# Fitting a nanobody to a DUF1643 protein

How do you grip a surface where oily side chains sit right beside charged ones? This site on a DUF1643 domain-containing protein from Bacillaceae mixes both across helices and loops, so a binder must cover nonpolar patches without leaving polar groups buried and unpartnered.

Target: MTRPWLPNEIIRTTFDKRGEHRFYLNCTWEQTKKKALFIMLNPSLANQETCDPTVDKCIHFAKKKNCGSIEIVNLFSLISPNPNELLSKEVKSHSENINYISQSIQNSDFIVAAWGEQGVWFNACYKVLALVETFDKQLYCLGTNRHGLPRHPGRLGKNVEIVPYKIFGDS

Starting nanobody: QVQLQESGGGLVQAGGSLRLSCAASGSMFKVNAMGWYRQAPGKQRELVAVIWGQLTSSADSVKGRFTISRDNAKNTVYLQMDSLRPEDTAVYYCNALIRRPSPIEYWGQGTQVTVSS

In silico complex, binder last:
């Protein structure tokens, strides 16, 4: 169930010209505290006016880590409430999406990988892992599945902890 | 520049096996992920399997039958395909993700796999 943003939540979003792709979402509730960057699969219902349940969980996990804001970027930029339908679409990501991901990774010190099992399609998660390695950033996650892929927040309980995520390519 | 050389395709009877190989050459940069996709006539290209370090992932339709492996010294990826079915008939494409300042994907030309009844 979606909700309106609270009065103390300051929101910034970036969409493509046609409003079909969301590149970036920031929610700030305490400007003096650190930010958490979540890298997830694709945008759903959250926008300038409305929070969705997944973003709300990201806020919860960030608050447990004493953060004052979240940033959200996605492996695929196409807005779709149903991830299963996402992978059947011909255009899943705007050509500019990788630039928003790269800039966010470069400018963040607390980065949470949260794209789930479908992140492997078209090397989407591996492109991001290569950027993280290039910028020498530490990744975190909300736990991993049995194949070492980071879990998506949508199915997680509130007691899940953000932990280090140490799986990189060859080394 | 970077070239992907595929081999191992061909015609095989159902229940049989094939081993695909793909070598990445010409790269001065780290090869991060390697994998296989396939495309049957009239269908979209789909992921078959991908390997990055110790991480592997494969399509549900091939789990238990196909095994991806990699020789990092040779920058070569392998796909062992066992218990082949007619529905595995497709062009199989090698894919490699090369580390750059921004990561770049390279694709092979494809190798035909045909599984007859």
């Amino acid at each position: 169930m979606t909700r309106p943003w609270l009065p103390n939540e300051i929101i910034r979003t970036t969409f493509d010209k046609r409003g079909e792709h969301r590149f970036y979402l920031n929610c700030t509730w305490e400007q003096t505290k650190k930010k958490a960057l979540f890298i997830m699969l694709n945008p759903s219902l959250a926008n300038q006016e409305t929070c969705d349940p997944t973003v709300d969980k990201c806020i919860h996990f960030a608050k447990k880590k004493n953060c004052g804001s979240i940033e959200i970027v996605n492996l695929f930029s196409l807005i779709s409430p149903n991830p299963n339908e996402l992978l059947s679409k011909e255009v899943k990501s705007h050509s500019e999406n990788i630039n928003y991901i790269s800039q966010s990774i470069q400018n963040s010190d607390f980065i949470v990988a949260a794209w789930g099992e479908q992140g492997v399609w078209f090397n989407a998660c591996y492109k991001v892992l290569a950027l993280v390695e290039t910028f020498d950033k530490q990744l975190y996650c909300l736990g991993t599945n049995r194949h070492g892929l980071p879990r998506h927040p949508g199915r997680l309980g509130k007691n899940v902890e953000i932990v280090p995520y140490k799986i990189f390519g060859d080394s | 520049q970077v070239q992907l050389q595929e081999s191992g395709g061909g015609l095989v009877q159902a229940g049989g096996s094939l081993r695909l190989s793909c070598a990445a050459s010409g790269s001065m940069f780290k090869v991060n992920a390697m994998g296989w996709y396939r495309q049957a006539p009239g269908k979209q290209r789909e992921l078959v399997a991908v390997i990055w370090g110790q991480l592997t992932s494969s399509a549900d339709s091939v789990k238990g039958r196909f095994t991806i492996s990699r020789d990092n010294a040779k920058n070569t990826v392998y796909l062992q395909m066992d218990s082949l079915r007619p529905e595995d008939t497709a062009v199989y494409y090698c894919n490699a993700l090369i580390r750059r300042p921004s990561p770049i994907e390279y694709w092979g030309q494809g190798t035909q796999v045909t599984v007859s009844s």

Every structure here is computed, and every effect on binding comes from a calculation rather than an experiment. Numbering runs sequentially along each chain, not by an antibody scheme. Substituted residues belong to the binder, and the partners they contact belong to the target. Each mutant is built on and compared with the current lead, initially the starting nanobody.

1. Trp52Val + Asn95Glu + Leu97Val. In CDR2, Trp52 rests against the target's Tyr126, Leu129, Phe168 and Gly169; in CDR3, Asn95 hydrogen-bonds to Asn123 and Leu97 meets Tyr126 and Lys127. The mutant is predicted to impair binding. No reliable pose emerges, though shrinking two hydrophobic side chains plausibly leaves gaps.

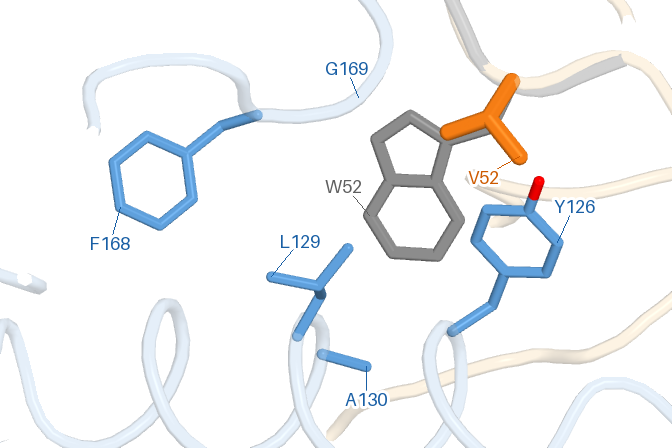
Trp52Val (old side chain gray, new orange) overlaid on the lead's pose, with target Tyr126, Leu129 and Phe168 in blue. The close-ups each come from a single predicted structure, whose polar contacts are dashed; the discussion ignores those that don't recur across predictions.

2. Arg99Phe. This CDR3 arginine forms a salt bridge with the target's Glu133. Phenylalanine is predicted to impair binding. Its placement is uncertain, but a rigid, bulky ring may fit poorly against this helix.

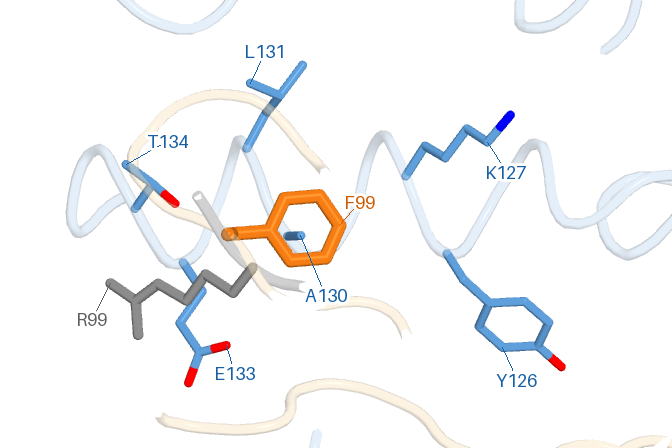
Arg99Phe near target Ala130, Glu133 and Thr134.

3. Val50Tyr + Leu55Val + Arg99Met. Val50 and Leu55, both in CDR2, lean on the target's Tyr126, with Leu55 also reaching Gly148, while Arg99 pairs with Glu133. Together the substitutions are predicted to impair binding. Without a dependable pose, crowding or lost packing around Tyr126 is only a guess.

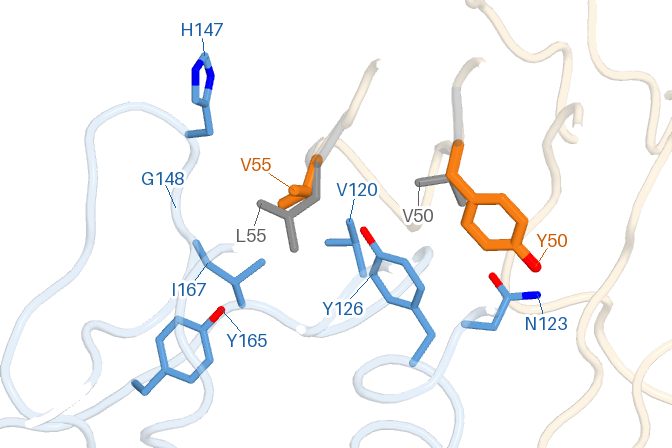
Leu55Val and Val50Tyr overlaid near target Tyr126 and Gly148.

4. Asn32Glu + Ala33Arg + Leu55Thr. In CDR1, Asn32 grazes the target's Ala130 and Glu133, and Ala33 sits against Tyr126, as does Leu55. The prediction is impaired binding. The complex is not modelled with confidence; a new acid near Glu133 and a long arginine in an alanine's space are both suspects.

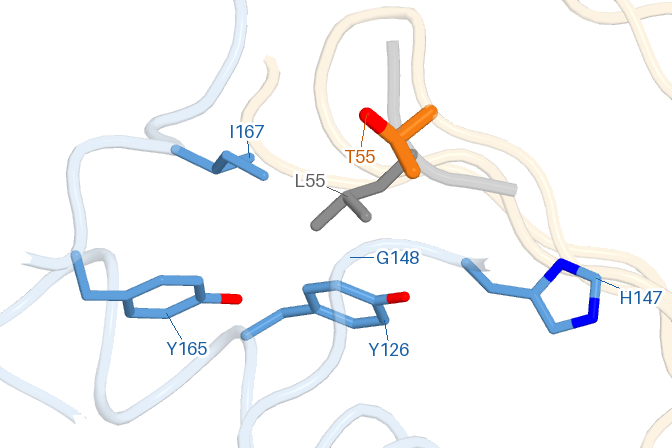
Leu55Thr overlaid near target Tyr126 and Gly148.

5. Asn32Phe + Val50Pro + Glu105Val. Asn32 lies at the edge of the interface, Val50 touches the target's Tyr126, and CDR3's Glu105 hydrogen-bonds to Asn123 and pairs with Lys127. This set is predicted to impair binding, with no trustworthy pose. Valine cannot make glutamate's polar bonds, and proline may distort its strand.

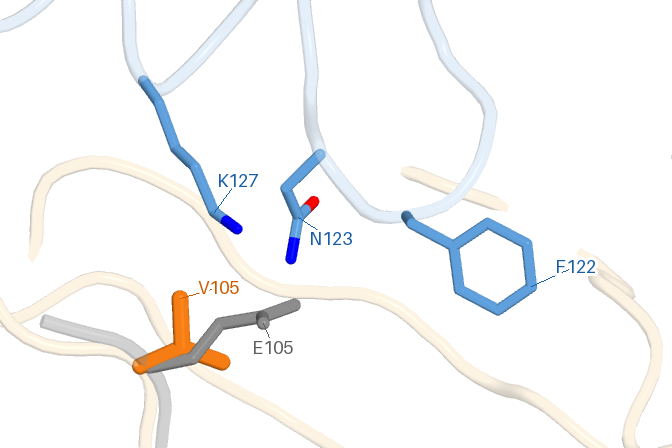
Glu105Val overlaid near target Asn123 and Lys127.

6. Trp52Tyr. The tryptophan spans the target's Tyr126, Leu129, Phe168 and Gly169. Tyrosine is predicted to improve binding and becomes the current lead. It keeps Tyr126, Leu129 and Phe168, adds packing against Ala130 and Glu133, and hydrogen-bonds to Glu133 and the backbone of Leu129 and Ala130. A ring tipped with a hydroxyl seems to serve both halves of this mixed pocket. Elsewhere, binder Tyr37 gains a hydrogen bond to Asn123, while Arg99 loses its salt bridge.

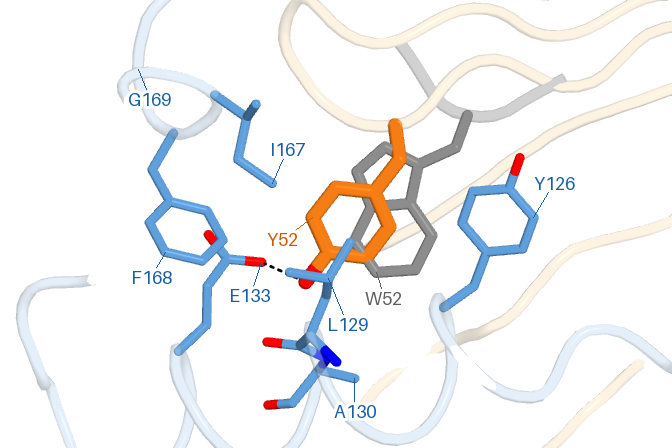
Trp52Tyr among target Tyr126, Leu129, Ala130, Glu133 and Phe168.

7. Arg99Lys. Arg99 now hydrogen-bonds to the backbone of the target's Glu133 and lies against Thr134. Lysine is predicted to impair binding. No pose is convincing, but keeping the positive charge appears insufficient.

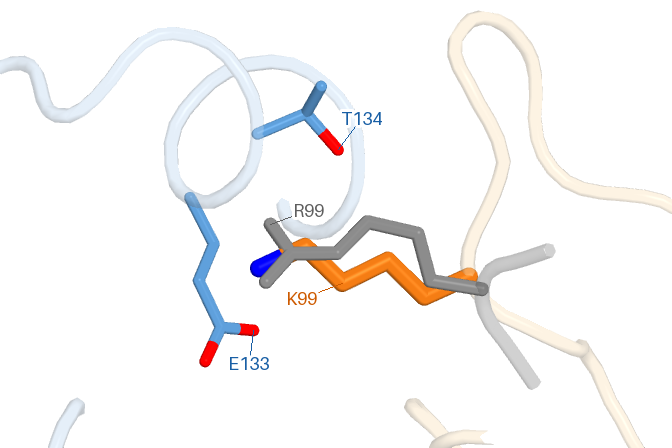
Arg99Lys beside target Glu133 and Thr134.

8. Asn32Ser + Tyr52Phe + Leu97Gln. Asn32 now touches the target's Ala130 and, like Tyr52, hydrogen-bonds to Glu133; Leu97 covers Tyr126 and Lys127. Binding is predicted to be severely impaired, and the pose is unresolved. Removing the hydroxyl, shortening residue 32 and making residue 97 polar could each contribute.

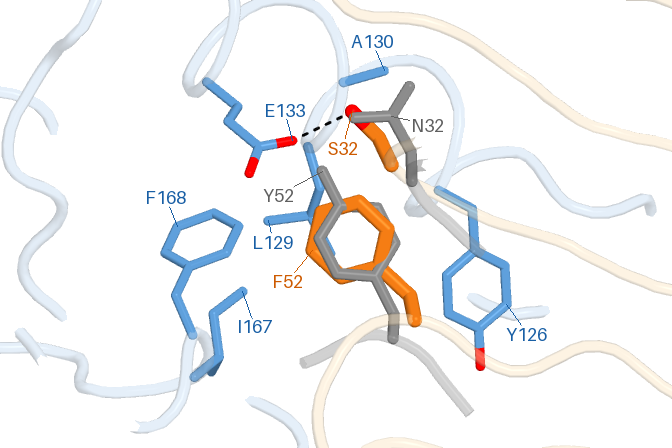
Tyr52Phe and Asn32Ser near target Tyr126, Ala130 and Glu133.

9. Thr56Leu + Arg99Ala + Pro101His. Thr56 in CDR2 skims the target's His147, Arg99 engages Glu133 and Thr134, and Pro101 in CDR3 brushes Thr134. The trio is predicted to improve binding greatly and becomes the current lead. Ala99 nestles against Ala130, its backbone hydrogen-bonding to Thr134, while Leu56 and His101 make only glancing contact. Binder Pro103 gains packing with Ile98 and Lys127, and Gln54 with Ile167. A small residue 99 may let CDR3 settle closer, though no substitution can take the credit alone.

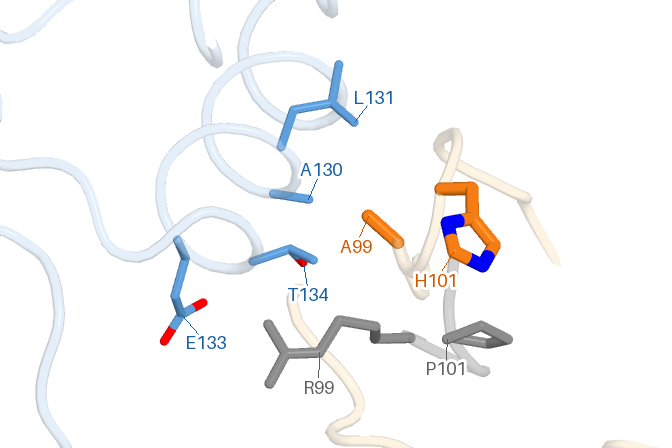
Arg99Ala and Pro101His near target Ala130, Leu131 and Thr134.

10. Val50Ala + Leu56Met + Glu105Lys. Val50 contacts the target's Tyr126, Leu56 hardly reaches His147, and Glu105 bonds to Asn123 and Lys127. This mutant is predicted to impair binding sharply. Ala50 still meets Tyr126, but Met56 and Lys105 find no stable partner, the pose shifts, and binder Lys30 loses its salt bridge to Glu133. Repulsion between Lys105 and the target's Lys127 is a likely contributor.

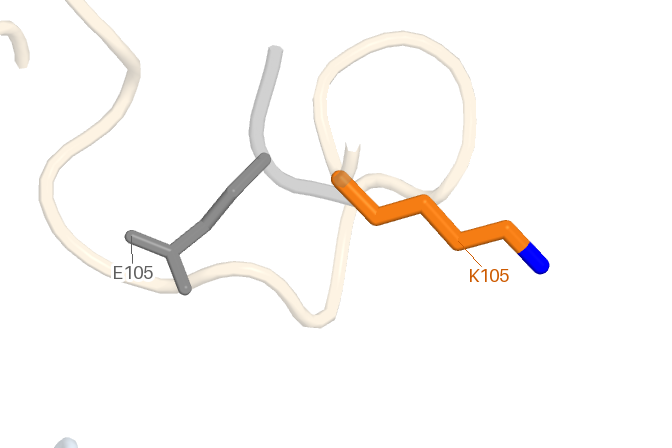
Glu105Lys, with the old binder laid onto the new pose and no target residue near enough to draw.

11. Tyr52Phe + Ser102Asn + Pro103Leu. Tyr52 fills its pocket, the binder's Ser102 grazes the target's Leu131, and Pro103 fits against Ile98, Lys127 and Leu131. The combination is predicted to impair binding. Phe52 keeps the packing but none of the hydrogen bonds, Asn102 has no lasting contact, and Leu103 retains only Lys127. Either the missing hydroxyl or the replaced proline could be responsible.

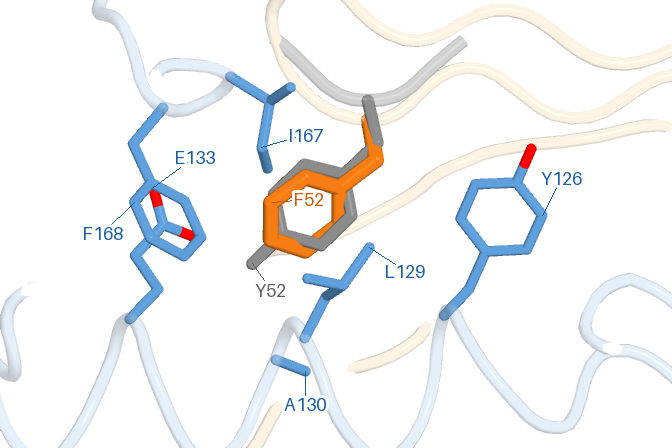
Tyr52Phe among target Tyr126, Leu129, Glu133 and Phe168.

12. Ala99Gln. The alanine touches the target's Ala130 and bonds through its backbone to Thr134. Glutamine alone is predicted to impair binding greatly. It only brushes those residues, the backbone bond disappears, and binder Pro103 leaves Ile98 and Lys127. The longer side chain probably holds CDR3 off the helix, supporting the case for a small residue here.

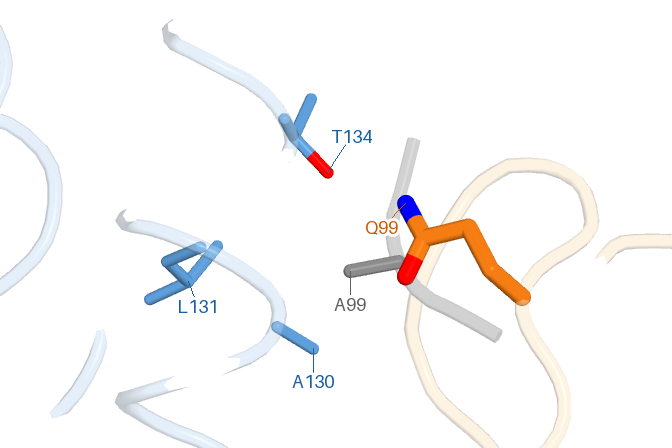
Ala99Gln beside target Ala130, Leu131 and Thr134.

13. Tyr52Arg. Tyrosine supplies ring packing plus hydrogen bonds to the target's Leu129, Ala130 and Glu133. With arginine, binding is predicted to be heavily impaired. Arg52 forms a salt bridge with Glu133 and still touches Tyr126, Leu129 and Phe168, but the bonds to the helix backbone vanish, and binder Gln54 loses its hold on Ile167. An ion pair apparently cannot replace a well-fitted ring and hydroxyl.

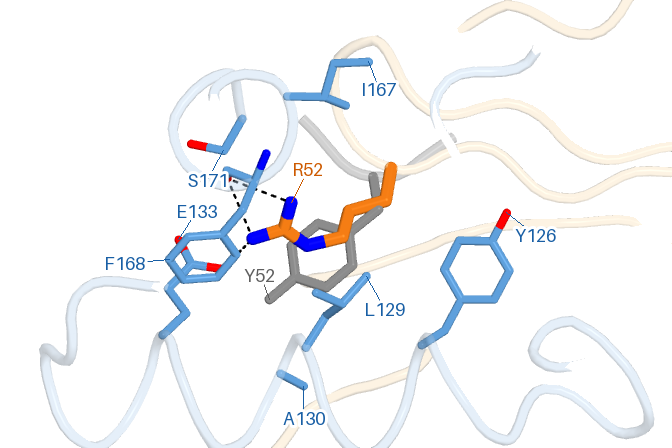
Tyr52Arg among target Tyr126, Leu129, Glu133 and Phe168.

14. Asn32Ile + Tyr52His + Gln54Gly. Asn32 and Tyr52 both hydrogen-bond to the target's Glu133, while Gln54 in CDR2 lies against Ile167, bonded backbone to backbone. The substitutions are predicted to impair binding markedly. The nanobody docks differently: Ile32 meets Tyr126, His52 moves to Val120, Tyr126 and Leu149, and Gly54 just reaches His147. Disturbing several polar anchors at once may remove what sets the orientation.

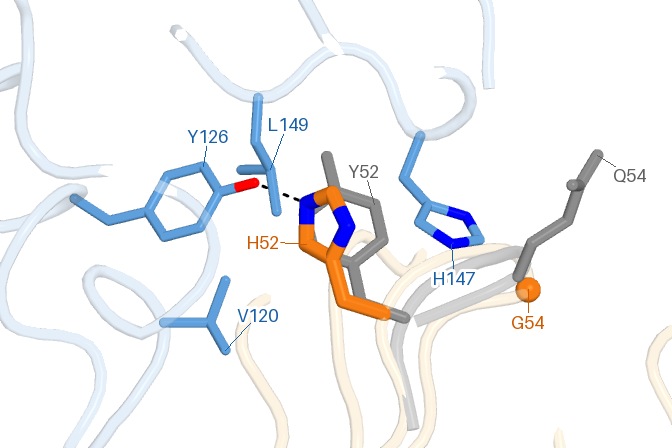
Tyr52His and Gln54Gly near target Val120, Tyr126, His147 and Leu149, with the old binder laid onto the new pose.

15. Lys30Arg + Arg100Tyr + Pro103Met. Lys30 in CDR1 pairs with the target's Glu133, Arg100 skirts Thr134 and Phe135, and Pro103 contacts Ile98, Lys127 and Leu131. The mutant is predicted to impair binding substantially. Arg30 preserves the salt bridge, Tyr100 makes no consistent contact, and Met103 keeps only Lys127. As with leucine earlier, this hints that proline's compact ring suits the spot, though neither substitution is isolated.

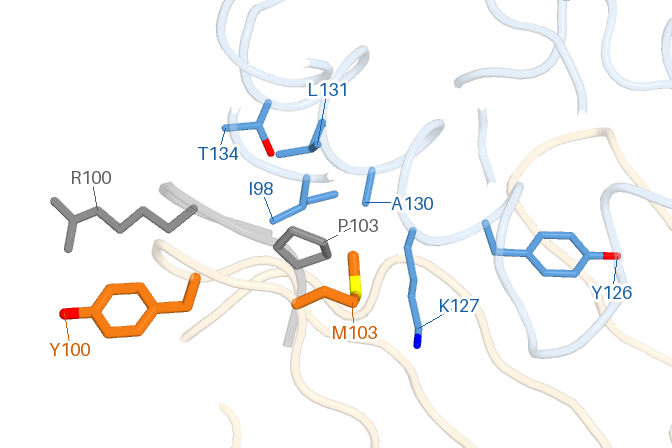
Pro103Met and Arg100Tyr near target Ile98, Lys127, Leu131 and Thr134.

16. Leu55Met. Leucine sits among the target's Tyr126, Gly148, Leu149 and Ile167. Methionine is predicted to impair binding. It trades Gly148 for Leu129, and binder Gln54 stops packing against Ile167. These modest changes do not clearly explain the result, although a flexible chain may fit less snugly.

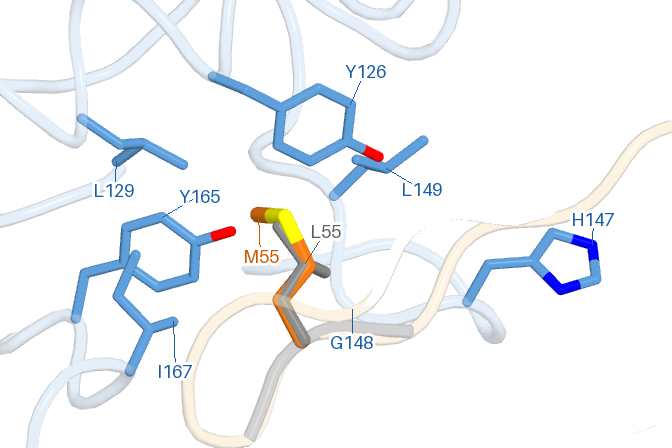
Leu55Met among target Tyr126, Leu129, Gly148, Leu149 and Ile167.

The best design is mutant 9, carrying Trp52Tyr + Thr56Leu + Arg99Ala + Pro101His. It is predicted to bind far better than the starting nanobody, although its modelled interface is only moderately confident.

Final nanobody: QVQLQESGGGLVQAGGSLRLSCAASGSMFKVNAMGWYRQAPGKQRELVAVIYGQLLSSADSVKGRFTISRDNAKNTVYLQMDSLRPEDTAVYYCNALIARHSPIEYWGQGTQVTVSS

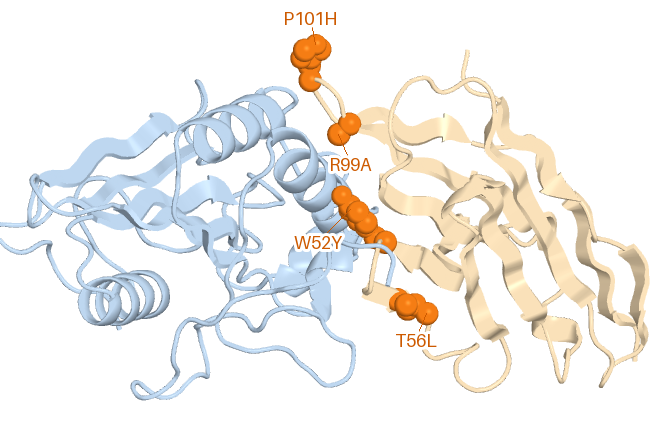
The final complex, target pale blue and binder pale orange, with the substituted side chains as orange spheres.

What does this target want? The predictions favor hydrophobic cover for its Tyr126, supplied by binder Val50, Leu55 and Leu97, and above all a tyrosine at binder position 52, combining ring packing with hydrogen bonds to the helix. In CDR3 they favor a small residue at 99 and, less certainly, proline at 103.

Polar partners complete the modelled interface: binder Lys30 and Asn32 for the target's Glu133, Tyr37 and Asn95 for Asn123, an acidic residue 105 for Lys127, and the backbone of Gln54 for Ile167. None of these is tested alone. The predictions argue against bulk at binder position 99, methionine at 55, giving up the tyrosine at 52 for a salt bridge, and probably a positive charge facing the target's Lys127.